A glutamine in a loop of the target, a Streptomyces ferredoxin, lay at the heart of the site covered by this nanobody, with a proline and an isoleucine on either side of it. All structures and outcomes here were computed rather than measured, so every effect on binding is a prediction.

Target sequence: MPYVITQACLDVMDKSCMEECPADCIYEGDRMLYIQPDECVECGRCEPVCPQISIFHHEDLPAEAEQSQRVNAEFFTLEIAGAEPLGSPGGARKVGRVGRDHPEVGA

Starting nanobody, numbered sequentially rather than by an antibody scheme: EVQLVESGGGLVQPGRSLTLSCAASGFTVSTYQMGWYRQAPGKQRELVAAILLNKTNYKDSVKGRFTISRDNAKNSIYLQMNSLRPEDTALYYCAAFSFKEIERYWGQGTQVTVSS

Folding the sequences together gives this model.
């Protein structure tokens, strides 16, 4: 059960969390970052380093942010802007900036 | 209608303190992610401090000098700025993020100038 990046990350993208993630499972969109839920090892190192307070364990999500869990997962399973689903690449550094965001981000 | 009104900015000497205030209306500050951002001339706007529920966090360069707080009875947040430096000079904005609407709302900004 993963950690989740909420949309409080929108247009800030501090990226300190990416540097702390031992699974390298935090992927870069254009406006926010996304945690791949199957790659996350639940270590919790990402949460305290986010100055925006954008990251929560899924059990601790504010009620108003529950949709963020779906948004993080769907970033990897949806066909976005005609591109094949990203799936579980096994490392964010080899992927780099994905170049797209979940359809509900900023909509 | 969401409104954020900042106050408390001004001109101060290095080493001195200021308290910024942000009065919110149209929503309850305790249920939003609230933050202070700043923008210096020629630079991008950056987060300074945030508060959500019982958590606070800060940009590294202000940790130990700045403190964000929330007063739910007055529906307001504050930024206590101690040991001010010339590089803290900026337009400071109060911001509120709505998880429901997926939108960040901004105040008009209050200028802080730290100079001899």
């Amino acid at each position: 059960m993963p950690y989740v990046i909420t949309q409080a990350c929108l247009d800030v993208m501090d990226k300190s969390c990416m540097e702390e993630c031992p699974a390298d499972c935090i992927y870069e969109g254009d406006r926010m970052l996304y945690i791949q839920p199957d790659e996350c090892v639940e270590c919790g190192r990402c949460e305290p380093v986010c100055p925006q307070i954008s990251i929560f364990h899924h059990e601790d999500l504010p009620a108003e942010a529950e949709q963020s869990q779906r948004v993080n997962a769907e970033f990897f399973t949806l066909e976005i802007a005609g591109a094949e689903p990203l799936g579980s690449p096994g490392g964010a550094r080899k992927v780099g900036r994905v170049g797209r965001d979940h359809p509900e981000v900023g909509a | 209608e969401v409104q954020l009104v900042e106050s408390g900015g001004g001109l101060v000497q290095p080493g001195r303190s200021l308290t910024l205030s942000c009065a919110a209306s149209g929503f309850t500050v305790s249920t939003y992610q609230m933050g202070w951002y700043r923008q210096a001339p020629g630079k991008q706007r950056e987060l300074v401090a945030a508060i959500l529920l019982n958590k606070t966090n800060y940009k590294d360069s202000v940790k130990g000098r700045f403190t964000i707080s929330r007063d739910n009875a007055k529906n307001s947040i504050y930024l206590q700025m101690n040991s001010l430096r010339p590089e803290d000079t900026a337009l400071y904005y109060c911001a509120a993020f709505s998880f429901k609407e997926i939108e960040r709302y901004w105040g008009q900004g209050t200028q802080v100038t730290v100079s001899s």

That glutamine, target Gln52, met binder residues Gln33, Tyr37, Leu47 and Ala50. The binder's CDR2 lay over target Ile53, while CDR3 reached target Gln7 and Ala8. Each variant was built on and compared with the current lead, initially this starting design.

N57L+K100H yielded a binder predicted to grip the target far less firmly than the start. In CDR2, Asn57 had hydrogen-bonded to the backbone of target Pro48 and Cys50, whereas Lys100 in CDR3 only grazed target Glu64. A leucine side chain cannot form such bonds, but the variant could not be placed reliably, and neither substitution could be blamed alone.

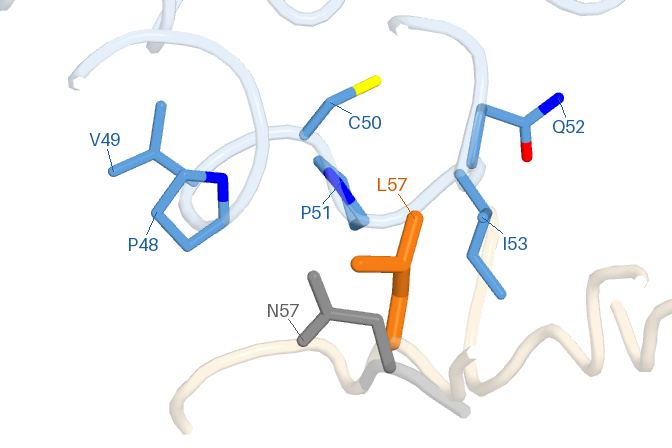
N57L laid onto the earlier pose near target Pro48 and Cys50, with the old side chain gray, the new one orange and target residues blue. Dashes in these pictures mark polar contacts in a single prediction; the text follows the consensus of the predictions, so the two can differ.

For K55R+Y58F, the prediction was improved binding, and the pair became the current lead. Arg55 in CDR2 kept the lysine's salt bridge to target Glu47 and its contact with Ile53, and also reached target Phe56. Binder residue 58 only brushed target Pro51 with either ring. Arginine's broader end may have helped, although the substitutions arrived together.

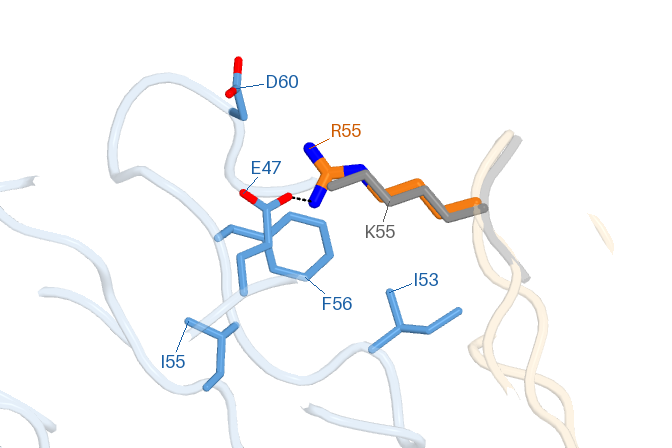
K55R beside target Glu47, Ile53 and Phe56.

Following F97K, predicted binding was sharply reduced. Phe97 in CDR3 had rested against the target's helical Gln7 and Ala8, and with lysine no dependable complex emerged. Putting a flexible, charged chain in place of the ring probably cost nonpolar contact.

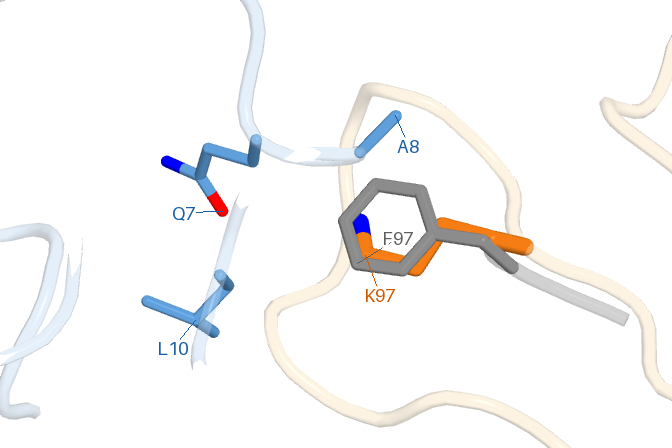
F97K beside target Gln7, Ala8 and Leu10.

N57R gave a binder expected to hold less firmly than the current lead. Arg57 gained a salt bridge to target Glu47 and kept the backbone bond to Pro48, but lost the one to Cys50. Since binder Arg55 already paired with that glutamate, another bulky cation may have offered little.

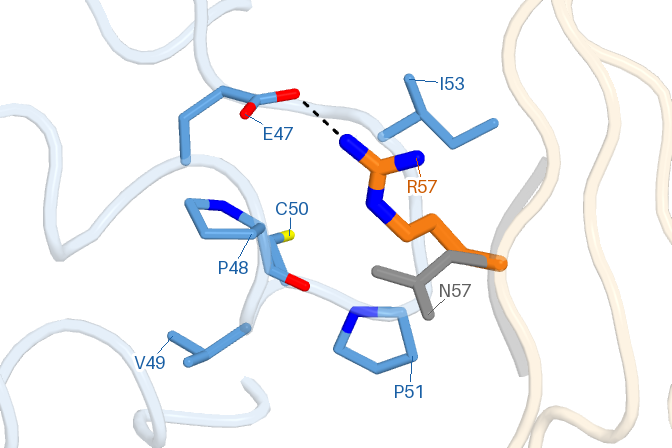
N57R beside target Glu47, Pro48 and Cys50.

With N57G, computed binding improved, and the substitution was carried forward. Glycine gave up the asparagine's hydrogen bonds to the target backbone and only skimmed Pro51 and Ile53, so the contacts did not explain the gain. Relief of crowding or greater backbone freedom in CDR2 may have outweighed those bonds.

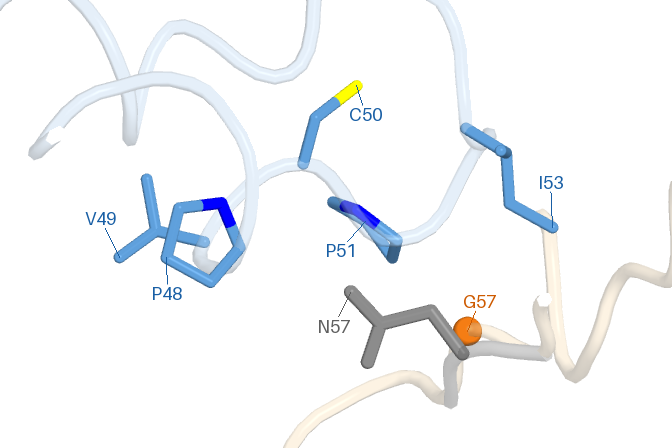
N57G beside target Cys50, Pro51 and Ile53.

After Q33L, modelled binding was enhanced, and this variant became the current lead. Gln33 in CDR1 had hydrogen-bonded to the backbone of target Gln52; leucine instead nestled against Gln52 and Ile53. Binder Phe99 also picked up target Pro62. Nonpolar cover seemed to be worth more here than a hydrogen bond that water could also supply.

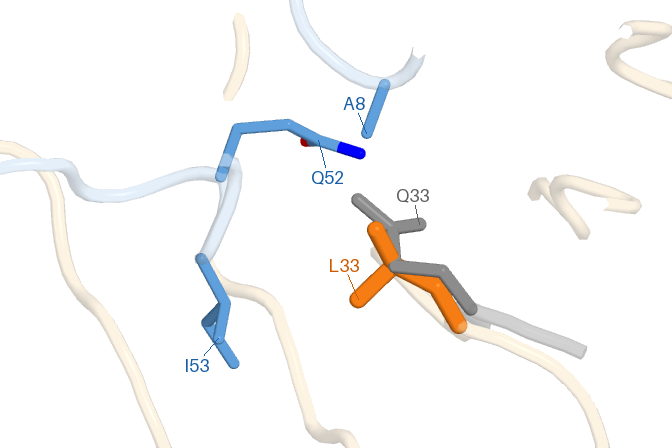
Q33L beside target Ala8, Gln52 and Ile53.

L33H produced a binder with a much weaker predicted grip. His33 touched target Ala8 and hydrogen-bonded to both the backbone and side chain of Gln52, but left Ile53, and binder Phe99 lost target Pro62. The new bonds apparently did not repay the cost of enclosing a polar ring.

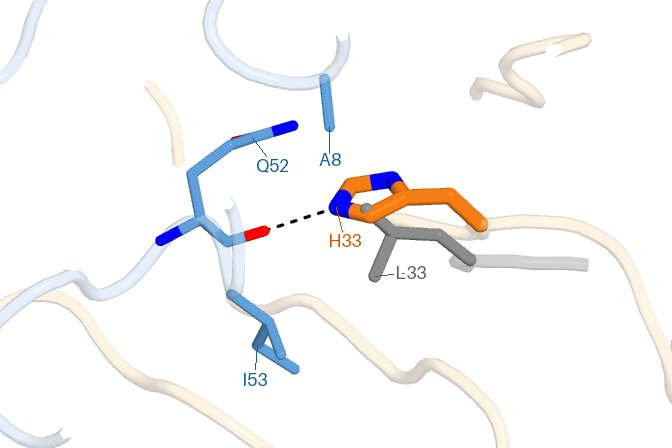
L33H beside target Ala8, Gln52 and Ile53.

For L33T+F58L, the prediction was weakened binding. The shorter Thr33 scarcely reached target Gln52 and lost Ile53, while Leu58 stayed as marginal to target Pro51 as phenylalanine had been. That pointed to binder position 33 as the likelier cause, without isolating it.

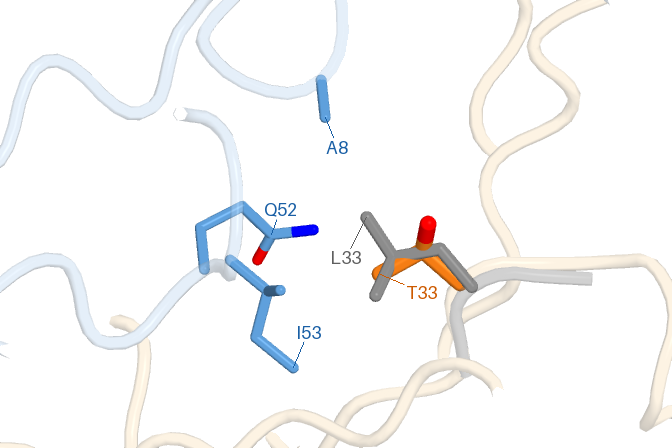
L33T beside target Ala8, Gln52 and Ile53.

Following R55K, predicted binding was essentially unaltered, and the current lead kept its arginine. Lysine preserved the salt bridge to target Glu47 and the contact with Ile53 while giving up Phe56. Arginine's extra reach therefore seemed to matter little in this background.

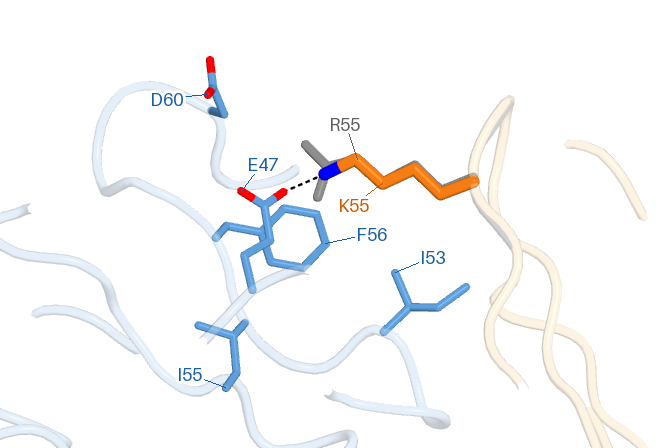
R55K beside target Glu47, Ile53 and Phe56.

L33P+L52F yielded a binder expected to grip about as firmly as the current lead, and it was not adopted. Pro33 made only glancing contact with target Ala8 and Gln52, whereas Phe52 in CDR2 kept target Ile53 and Phe56 and added Pro62. Binder Leu53 and Phe97 gained contacts as Phe99 and Lys100 shed some. Gains around the larger ring may have offset the loss of Leu33.

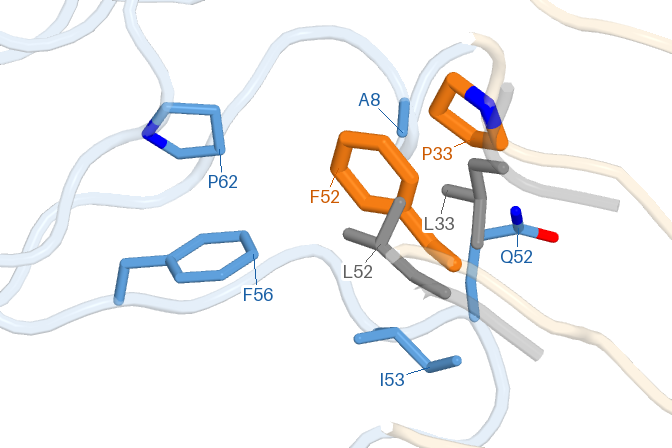
L33P+L52F beside target Gln52, Ile53, Phe56 and Pro62.

With R104D, computed binding weakened greatly. Arg104 in CDR3 had hydrogen-bonded to the backbone of target Ala8 and Leu10. Aspartate found no lasting partner, and binder Ile102 moved from target Gln7 to Gly106. A short, acidic side chain cannot donate hydrogen bonds to backbone carbonyls, which plausibly explained the loss.

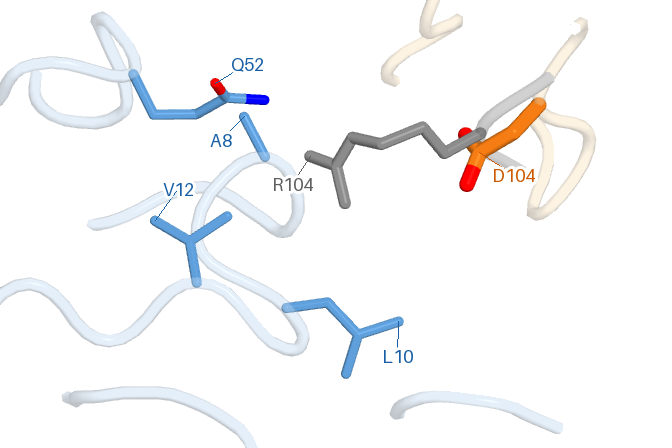
R104D beside target Ala8, Leu10 and Val12.

After F58Y, modelled binding was about the same, and Phe58 stayed in the current lead. Either ring sat at the fringe of target Pro51, where the hydroxyl appeared unimportant. Each half of K55R+Y58F had now been reversed without clear cost, leaving the source of that earlier gain unresolved.

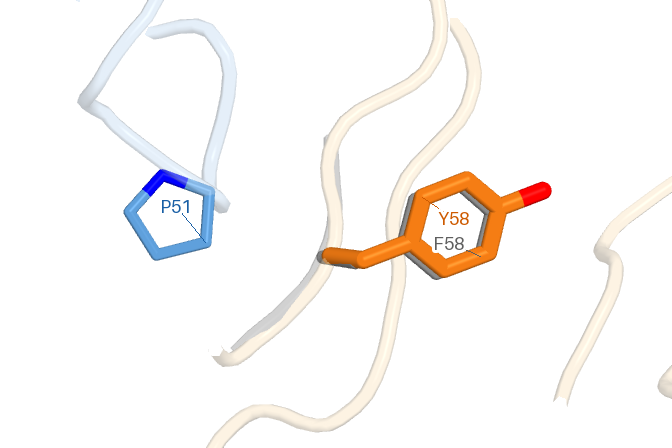
F58Y beside target Pro51.

L33Y+F99M gave a binder predicted to hold far less firmly. Phe99 in CDR3 had spanned target Thr6, Ala8, Pro62, Glu64 and Ala65, while Leu33 had covered target Gln52 and Ile53. Tyrosine may have been too large, or methionine a poor stand-in for a flat ring, but the variant had no trustworthy bound arrangement and the effects could not be separated.

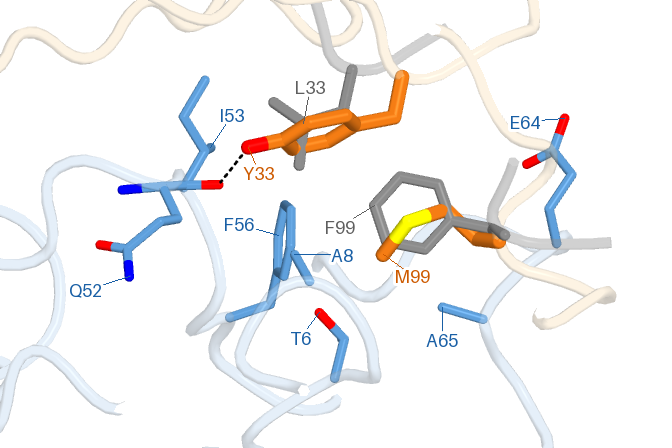
L33Y+F99M beside target Thr6, Ala8, Gln52, Ile53 and Glu64.

For L33N, the prediction was greatly weakened binding. The leucine's fit against target Gln52 and Ile53 gave way to a complex too uncertain to interpret. Because asparagine is close to leucine in size, this suggested that nonpolar character mattered at binder position 33.

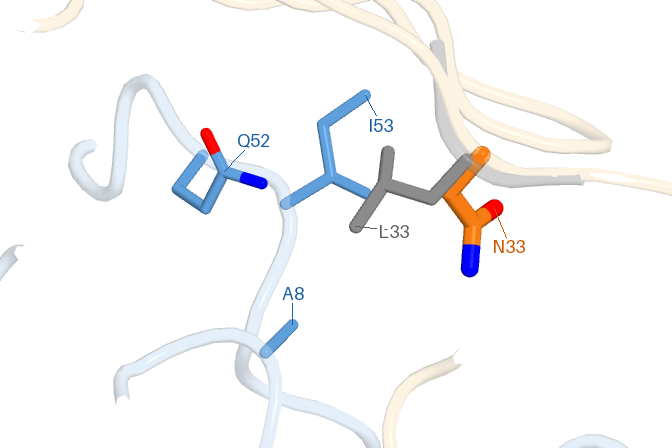
L33N laid onto the earlier pose near target Ala8, Gln52 and Ile53.

Following G57R+I102L, predicted binding was strongly reduced. Where glycine had made only light contact, Arg57 formed a salt bridge to target Glu47 and bonded to the backbone of Glu47 and Pro48. Leu102 in CDR3 kept target Gln7 and added Leu10. However, binder Ala50, Phe99 and Lys100 lost target Gln52, Pro62 and Glu64, respectively. Arginine may have nudged the binder out of position, in keeping with N57R, though I102L could have contributed.

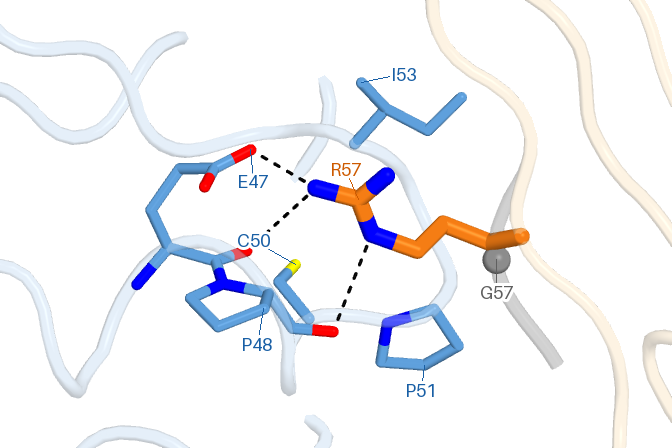
G57R beside target Glu47, Pro48, Pro51 and Ile53.

F97S produced a binder with a looser predicted grip. Serine lost the ring's contacts with target Gln7 and Ala8 and merely grazed Gln52, while binder Ile102 also left target Gln7. As with lysine at this position, the missing nonpolar surface was a likely cause.

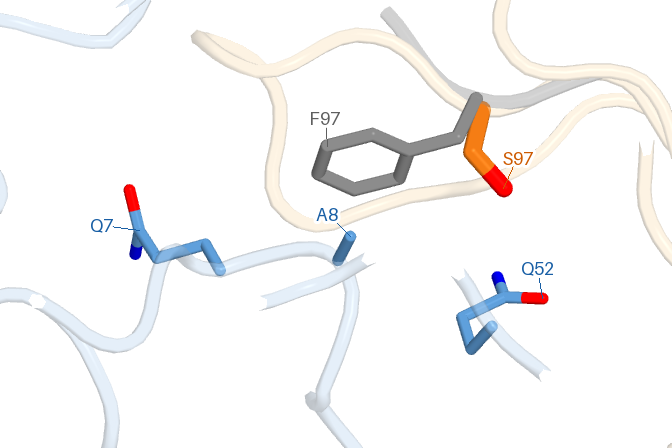
F97S beside target Gln7, Ala8 and Gln52.

With L33H+G57Y, computed binding weakened severely. The variant replaced the leucine against target Gln52 and Ile53 and put a large ring where glycine had skirted target Cys50 and Pro51. No reliable placement was found, and since L33H had already been very costly alone, the tyrosine's share remained unknown.

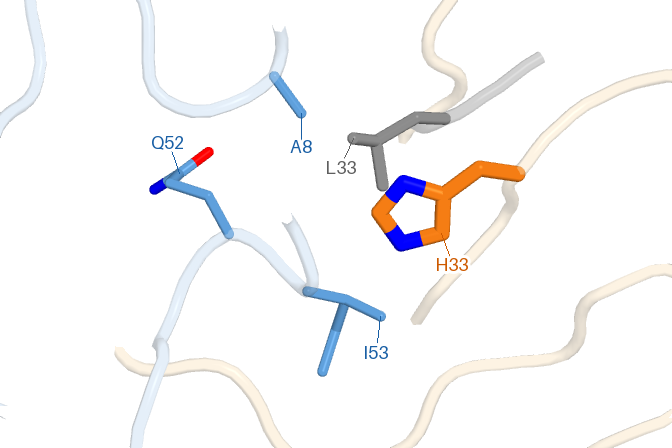
L33H shown with target Ala8, Gln52 and Ile53.

The best design overall carried Q33L+K55R+N57G+Y58F. It was predicted to bind far better than the start, and its interface was modelled with confidence.

Final sequence: EVQLVESGGGLVQPGRSLTLSCAASGFTVSTYLMGWYRQAPGKQRELVAAILLNRTGFKDSVKGRFTISRDNAKNSIYLQMNSLRPEDTALYYCAAFSFKEIERYWGQGTQVTVSS

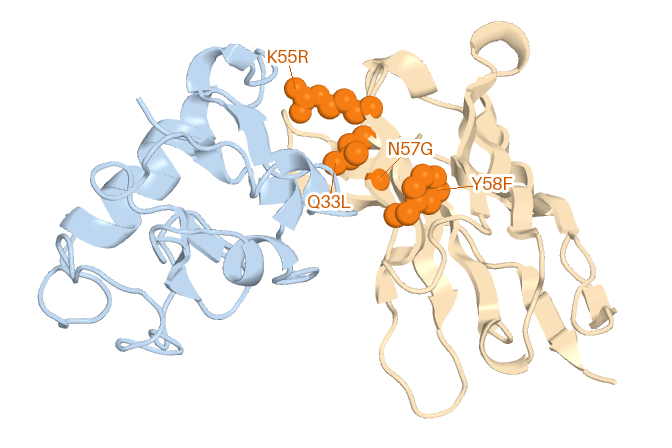
The whole final complex, with the target pale blue, the binder pale orange and the side chains that differ from the start as orange spheres.

The predictions favored a medium-sized nonpolar side chain at binder position 33, with leucine covering target Gln52 and Ile53, and glycine at position 57 beside target Pro51. Position 55 accepted either arginine or lysine opposite target Glu47, and position 58 either phenylalanine or tyrosine. In CDR3, they favored Phe97 against target Gln7 and Ala8, and Arg104 bonded to the backbone of target Ala8 and Leu10. Binder Phe99 made broad contact but was never changed alone. Tyr37, Leu47, Ala50 and Leu52 completed the binder's surface around target Gln52 and Ile53, and Lys59 paired with target Asp14, although none of these was tested individually.

The choices to avoid, by the same predictions, were polar residues at binder positions 33 and 97, bulk at 57 and an acidic residue at 104. Around target Gln52, close nonpolar fit generally fared better than additional hydrogen bonds.